# Minibinder mutations against an elongation factor G-binding protein domain

The target is the elongation factor G-binding protein C-terminal treble-clef zinc-finger domain-containing protein from Actinomycetes.

Target sequence: MLPATEAELRASFINCSKGEAARLGIPLELRGDIGGLGGRYSRSVPWADLDFIGWTDPAAAGRGYLVVPDGDDLVGIALRYSRSGASGLSRAQMCSVCSTTHTGTGVALMTALRAGDAGKRGNTVGRYLCTDFGCSLYARRRKVPPMGRAYREDFDVDGRVEQVRTSMAAFVERVRGHRSG

Starting binder, 71 residues: QKYLSAEEREELEHIMDTLKRLKEMGDKKMFILFLKQNFPNVSDKQIEQLYDNLDPYGKDFIEYLYSLRLQ

Modelled complex:
Amino acid sequence: MLPATEAELRASFINCSKGEAARLGIPLELRGDIGGLGGRYSRSVPWADLDFIGWTDPAAAGRGYLVVPDGDDLVGIALRYSRSGASGLSRAQMCSVCSTTHTGTGVALMTALRAGDAGKRGNTVGRYLCTDFGCSLYARRRKVPPMGRAYREDFDVDGRVEQVRTSMAAFVERVRGHRSG
Amino acid sequence: QKYLSAEEREELEHIMDTLKRLKEMGDKKMFILFLKQNFPNVSDKQIEQLYDNLDPYGKDFIEYLYSLRLQ
């Protein structure tokens, strides 16, 4: 995806109020890069390798965010998830977006209010997602998951990247939902 | 089937999608791990049937998983 500013990210959200989008927390390491500091504080976001950008709110437990390119626009989605990992620490789970396998809290069911009236009535959609939001990096083998050894042989980078893009587009459309269920 | 909550159905659908993808990727070790993890009473014979013989999109595969889940 193209580099985005903090203002562009905050303006993109479709499933929360403008006030919520203005107040959501962004980690300092991301603010340096997305704030247009030119990679000066480069824990730099690898924008060229991302099909979406995601982060957890450093000030609000169980809150996360993702922003997905949609043509020339951005679509922001606010997420909720459980941070409890103790009871599931040894369990393997697969991300439904990138098919990366993690243990413990590495995958969570993330839920989003649907946009518009459906969300005001409490309707949600969910995805099992990498809690580090690293799907695009796993798909490109830029990051190695703890259990990723199973994907070394015959790993199809192009197919996995397409899966991430298709899965994120489908999730965006579930959140948009033109008809209540 | 009709005795599962909406949340339980979503979890089962995720498990089925995971097993399907593991079979498509040819990752039998992870397929067995996920199956035993989510269905601890599954036998080795049932594992072989699920991995080698049944279509993950077929009725029999789905019915097997539903029956194991309701135990």

All structures and binding effects here are computed, and only experiments could confirm them.

Design 1. Met30→Lys/Gln37→His: predicted affinity falls relative to the starting binder. In the binder's second helix, Met30 rests against target Thr101 and Met147, while Gln37 lies against target Arg91 and Ala92 and hydrogen-bonds to the Ala92 backbone. The variant cannot be placed reliably. A charge beside Met147 or a lost hydrogen bond could each be responsible.

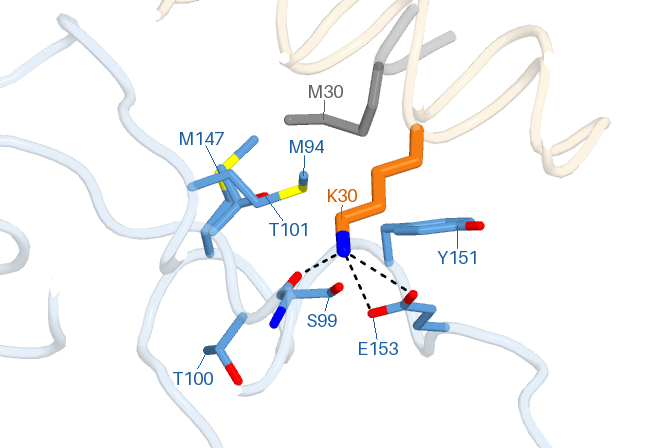
Met30→Lys near target Thr101 and Met147, with the old side chain gray, the new one orange and target residues blue. Dashes in these pictures mark polar contacts in a single prediction; the text goes by what most predictions agree on, which may be fewer bonds.

Design 2. With Thr18→Leu/Arg21→Ala in place, the binder is predicted to fall far short of the starting design. Both original residues sit in the first helix and touch target Met94, and Arg21 also hydrogen-bonds to target Ser99. No dependable pose emerges. Alanine cannot make that bond and leucine may crowd Met94, but their effects cannot be separated.

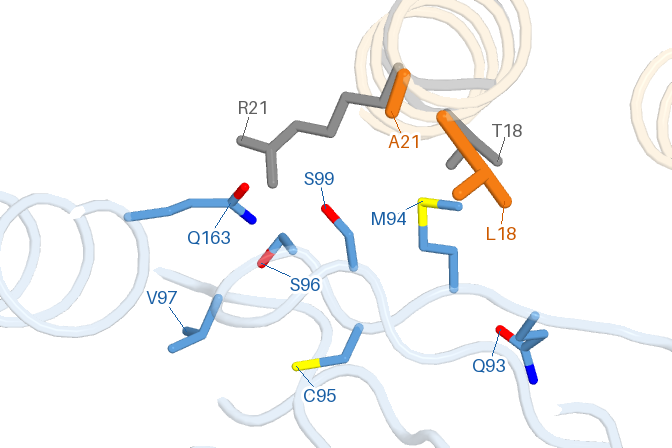
Thr18→Leu/Arg21→Ala, overlaid on the earlier pose, near target Met94 and Ser99.

Design 3. Glu11→Met/Arg21→Tyr computes as worse for binding than the starting design. Glu11, in the first helix, only grazes target Tyr128. The variant's placement is uncertain, but a stiff tyrosine may be unable to reproduce arginine's reach across target Met94 to Ser99. Met11 could also contribute.

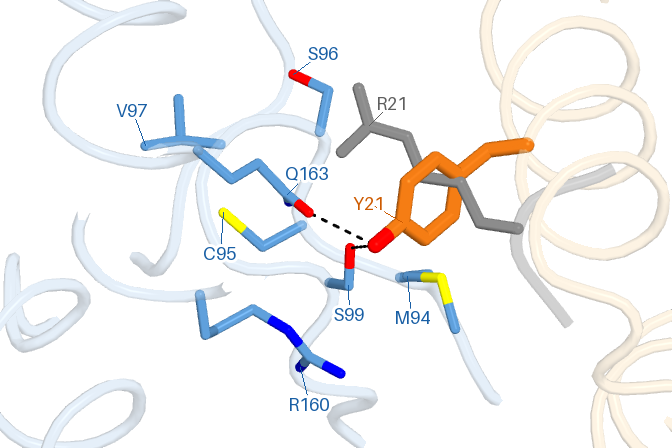
Arg21→Tyr near target Met94, Ser99 and Arg160.

Design 4. The Met25→Val variant is predicted to bind much worse than the starting design. Met25, in the first helix, just brushes target Met94 and Arg160, too little contact to explain the drop. With no reliable pose, one can only suggest that valine is too short or suits the helix poorly.

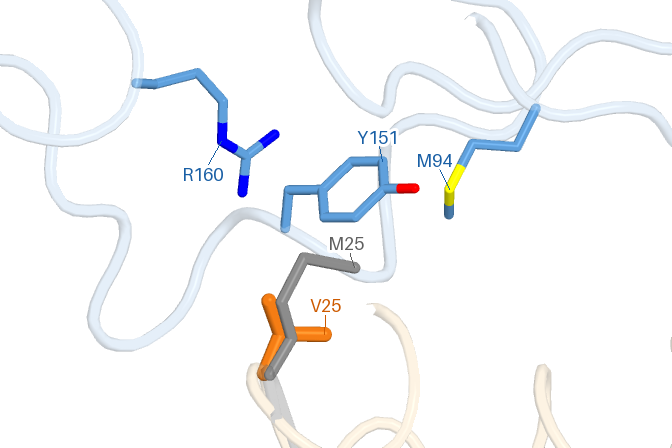
Met25→Val, overlaid on the earlier pose, near target Met94, Tyr151 and Arg160.

Design 5. Computationally, the binder carrying Leu33→Ala compares unfavorably with the starting design. Leu33, in the second helix, makes faint contact with target Ala92 and Met147. The variant's binding mode is unresolved, though trimming the side chain plausibly removes useful nonpolar surface.

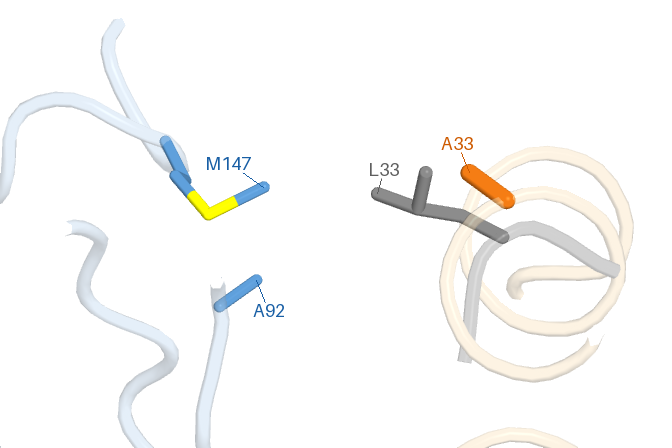
Leu33→Ala near target Ala92 and Met147.

Design 6. Thr18→Trp: predicted affinity drops sharply from the starting design. The small threonine fits against target Met94, whereas the tryptophan variant finds no trustworthy pose. This single mutation suggests there is little room for bulk here, consistent with design 2.

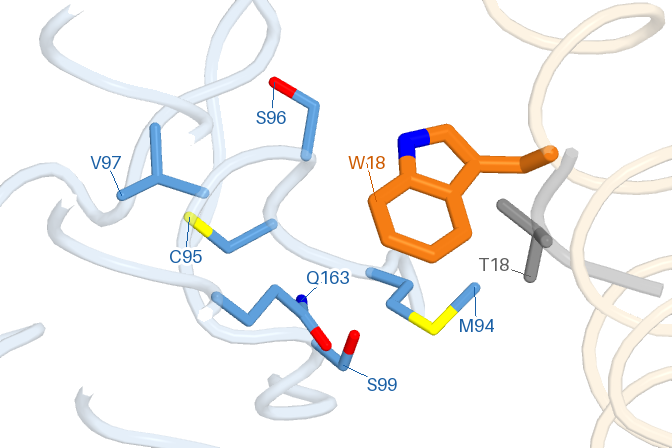
Thr18→Trp near target Met94, Ser96 and Ser99.

Design 7. With Leu22→Met in place, the binder is predicted to underperform the starting design, which remains the best design so far. Leu22 is another first-helix contact with target Met94. The new pose is uncertain, but since methionine is also hydrophobic, leucine's particular shape may matter.

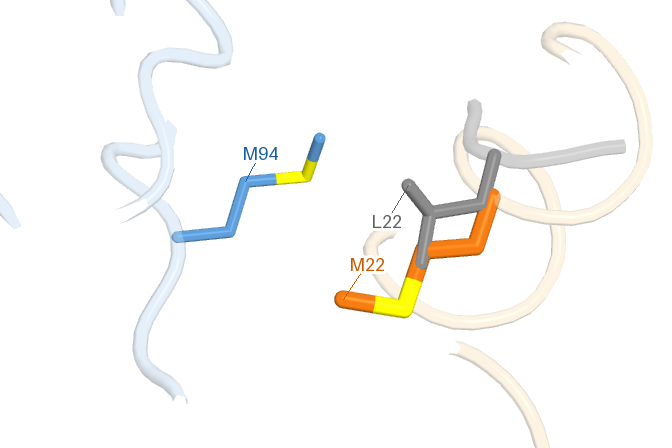
Leu22→Met beside target Met94.

Design 8. Glu10→Gln/Asp27→Gln computes as far better for binding than the starting design. In the loop between the first two helices, Asp27 has no steady contact, whereas Gln27 settles against target Glu153. Position 10, in the first helix, stays marginal, brushing target Leu109 and now Tyr128 instead of Gly126. The binder shifts, bringing its Met25, Lys29 and Leu33 against target Ser99, Tyr151 and Met147, respectively, while its Gln37 and Asn38 lose their hydrogen bonds to the target's Ala92 backbone and Arg91. Removing a negative charge near Glu153 plausibly helps, although neither mutation is tested alone. Both carry forward into the new best design so far.

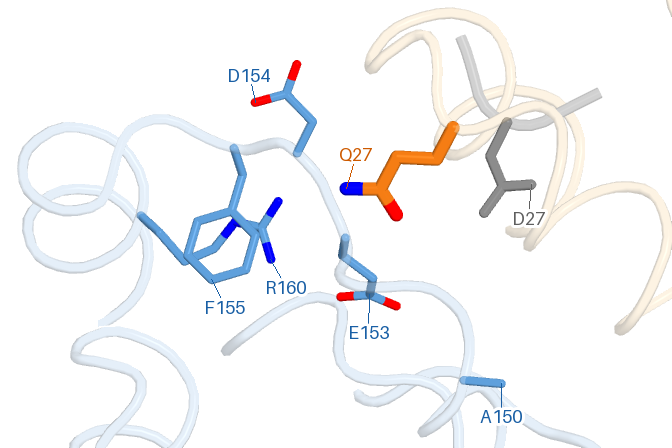
Asp27→Gln near target Glu153, Asp154 and Arg160.

Design 9. The Phe34→Met variant is predicted to bind much worse than design 8. Phe34, in the second helix, lies against target Ala92 and Gln93. Methionine keeps both contacts and adds target Thr101, but binder Arg21 loses a hydrogen bond to target Gln163 and binder Met25 leaves target Ser99. The rigid ring may help seat the wider interface.

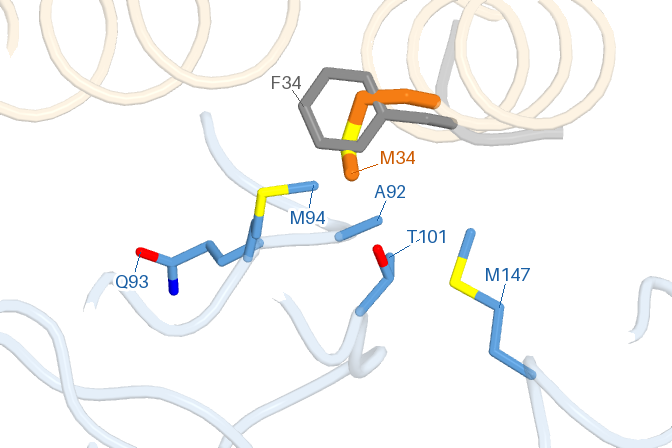
Phe34→Met near target Ala92, Gln93 and Thr101.

Design 10. Computationally, the binder carrying Thr18→Ser compares favorably with design 8. Serine keeps threonine's contact with target Met94, and binder Gln27 gains a hydrogen bond to target Glu153. Dropping a methyl group may let the helix settle more comfortably, in keeping with the poor predictions for larger residues here. Ser18 is retained, making this the best design so far.

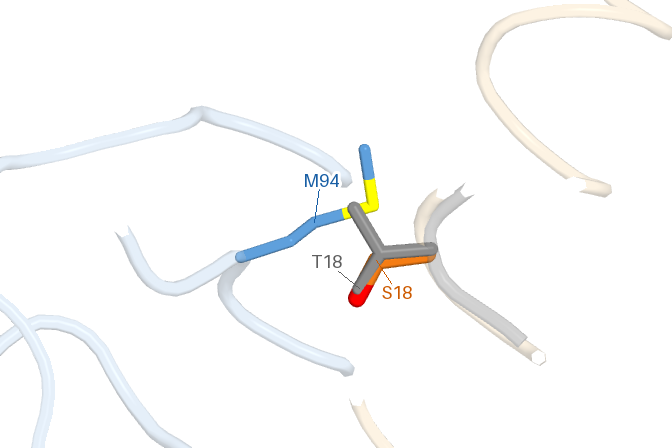
Thr18→Ser beside target Met94.

Design 11. Leu22→Ile/Leu33→Arg: predicted affinity declines from design 10. Isoleucine still touches target Met94. Arginine keeps leucine's contact with target Met147, hydrogen-bonds to its backbone and reaches target Tyr151. These added contacts do not explain the decline. Isoleucine's different branching or the cost of partly burying arginine might.

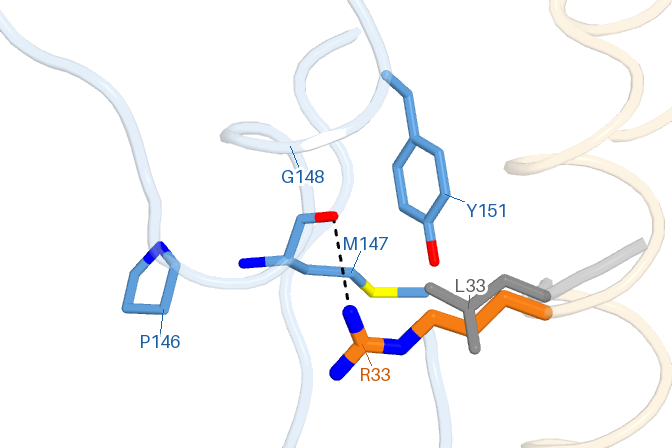
Leu33→Arg near target Met147, Gly148 and Tyr151.

Design 12. With Leu33→Ile/Phe34→Tyr in place, the binder is predicted to trail design 10 by a wide margin. Both positions keep their target partners: Met147 for position 33, and Ala92, Gln93 and Thr101 for position 34. Elsewhere, binder Glu8 and Glu11 meet target Leu89, and binder Asn38 meets target Ser90. However, binder Gln27 loses its bond to target Glu153, Gln37 leaves target Thr103, and Arg69 moves away from the like charge of target Arg91. The altered branching or the added hydroxyl may disturb how the binder sits.

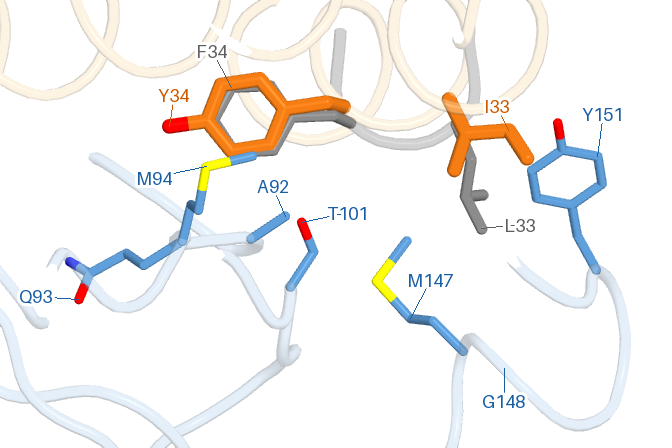
Leu33→Ile/Phe34→Tyr near target Ala92, Gln93, Thr101 and Met147.

Design 13. Glu7→Ala computes as about level with design 10 for binding. Neither side chain at this first-helix position makes steady contact with the target, which probably explains the indifference. The mutation is not kept.

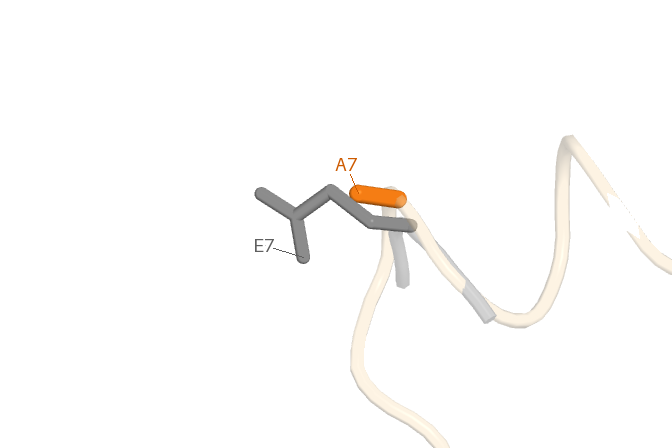
Glu7→Ala, with no target residue close enough to draw.

Design 14. The Met25→Asn variant is predicted to bind worse than design 10. Methionine reaches target Ser99, while asparagine has no steady partner. Binder Arg21 also loses its bond to target Gln163, though it moves away from positively charged target Arg160. Together with the valine result, this suggests that position 25 needs a long side chain.

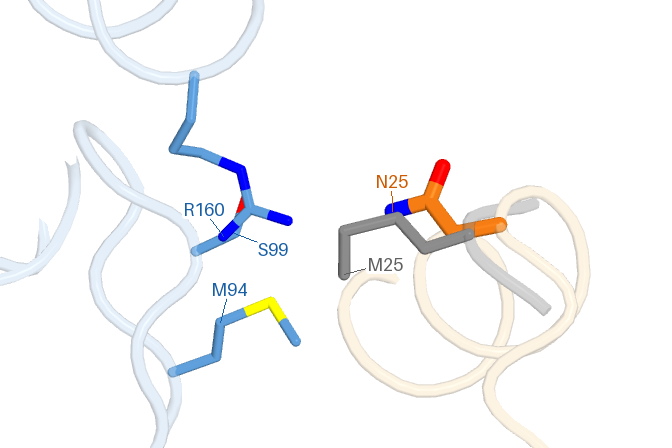
Met25→Asn near target Met94, Ser99 and Arg160.

Design 15. Computationally, the binder carrying Arg21→Ile/Gln37→Glu compares unfavorably with design 10. Isoleucine still touches target Met94 and avoids the charge repulsion with Arg160, but gives up hydrogen bonds to target Ser99 and Gln163. Glutamate keeps glutamine's contacts with target Ala92 and Thr103. Binder Phe34 gains target Met147, while binder Met25, Gln27 and Arg69 lose their respective contact with target Ser99, bond to Glu153 and contact with Arg91. Losing arginine's bonds is a plausible cause, but the two mutations are not separated.

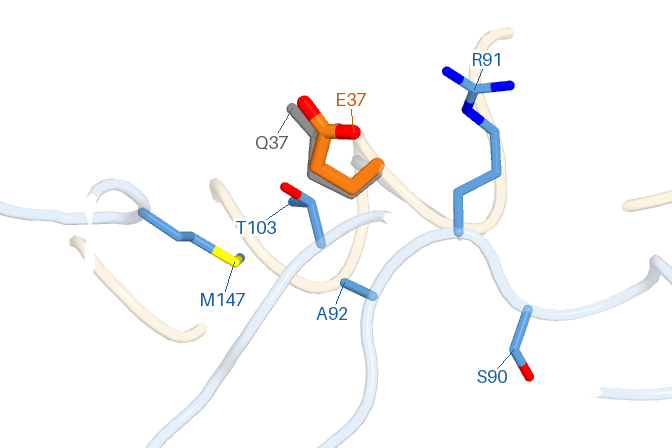
Gln37→Glu near target Arg91, Ala92 and Thr103.

The best design overall is design 10, which carries Glu10→Gln/Thr18→Ser/Asp27→Gln. It has a confidently modelled interface and is predicted to bind far better than the starting binder.

Final sequence: QKYLSAEERQELEHIMDSLKRLKEMGQKKMFILFLKQNFPNVSDKQIEQLYDNLDPYGKDFIEYLYSLRLQ

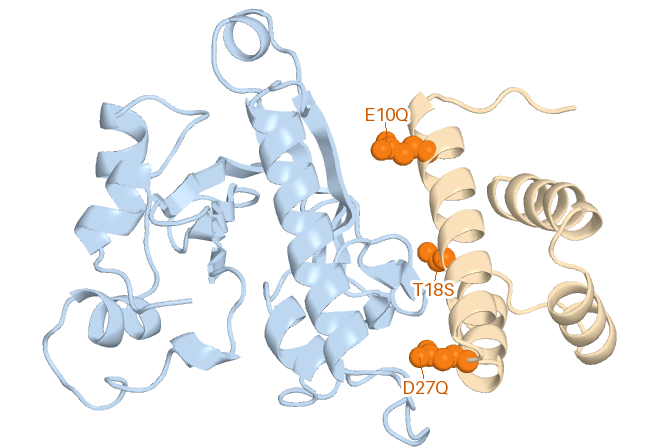
The final complex, with the target pale blue, the binder pale orange and side chains that differ from the start as orange spheres.

The predictions favor a binder whose first helix fits closely around target Met94. His14 hydrogen-bonds to that residue's backbone, though it is never varied. Position 18 does best with a small serine, position 22 with leucine and position 25 with a long methionine reaching target Ser99. Arg21 supplies hydrogen bonds to target Ser99 and Gln163. Every design replacing it fares worse, although each includes a second mutation.

In the loop, the predictions favor neutral Gln27 facing target Glu153, introduced together with Gln10 beside target Leu109. Along the second helix, they favor Met30 and Leu33 against target Met147, and Phe34 over the target's Ala92, Gln93 and Thr101. Lys29 against target Tyr151, and Gln37 and Asn38 at target Ala92, complete this face.

The predictions argue against bulk at position 18, short side chains at 25, alanine at 33 and probably an acid at 27. Even conservative hydrophobic swaps at 22 and 34 are disfavored, and extra local contacts do not by themselves signal better predicted binding.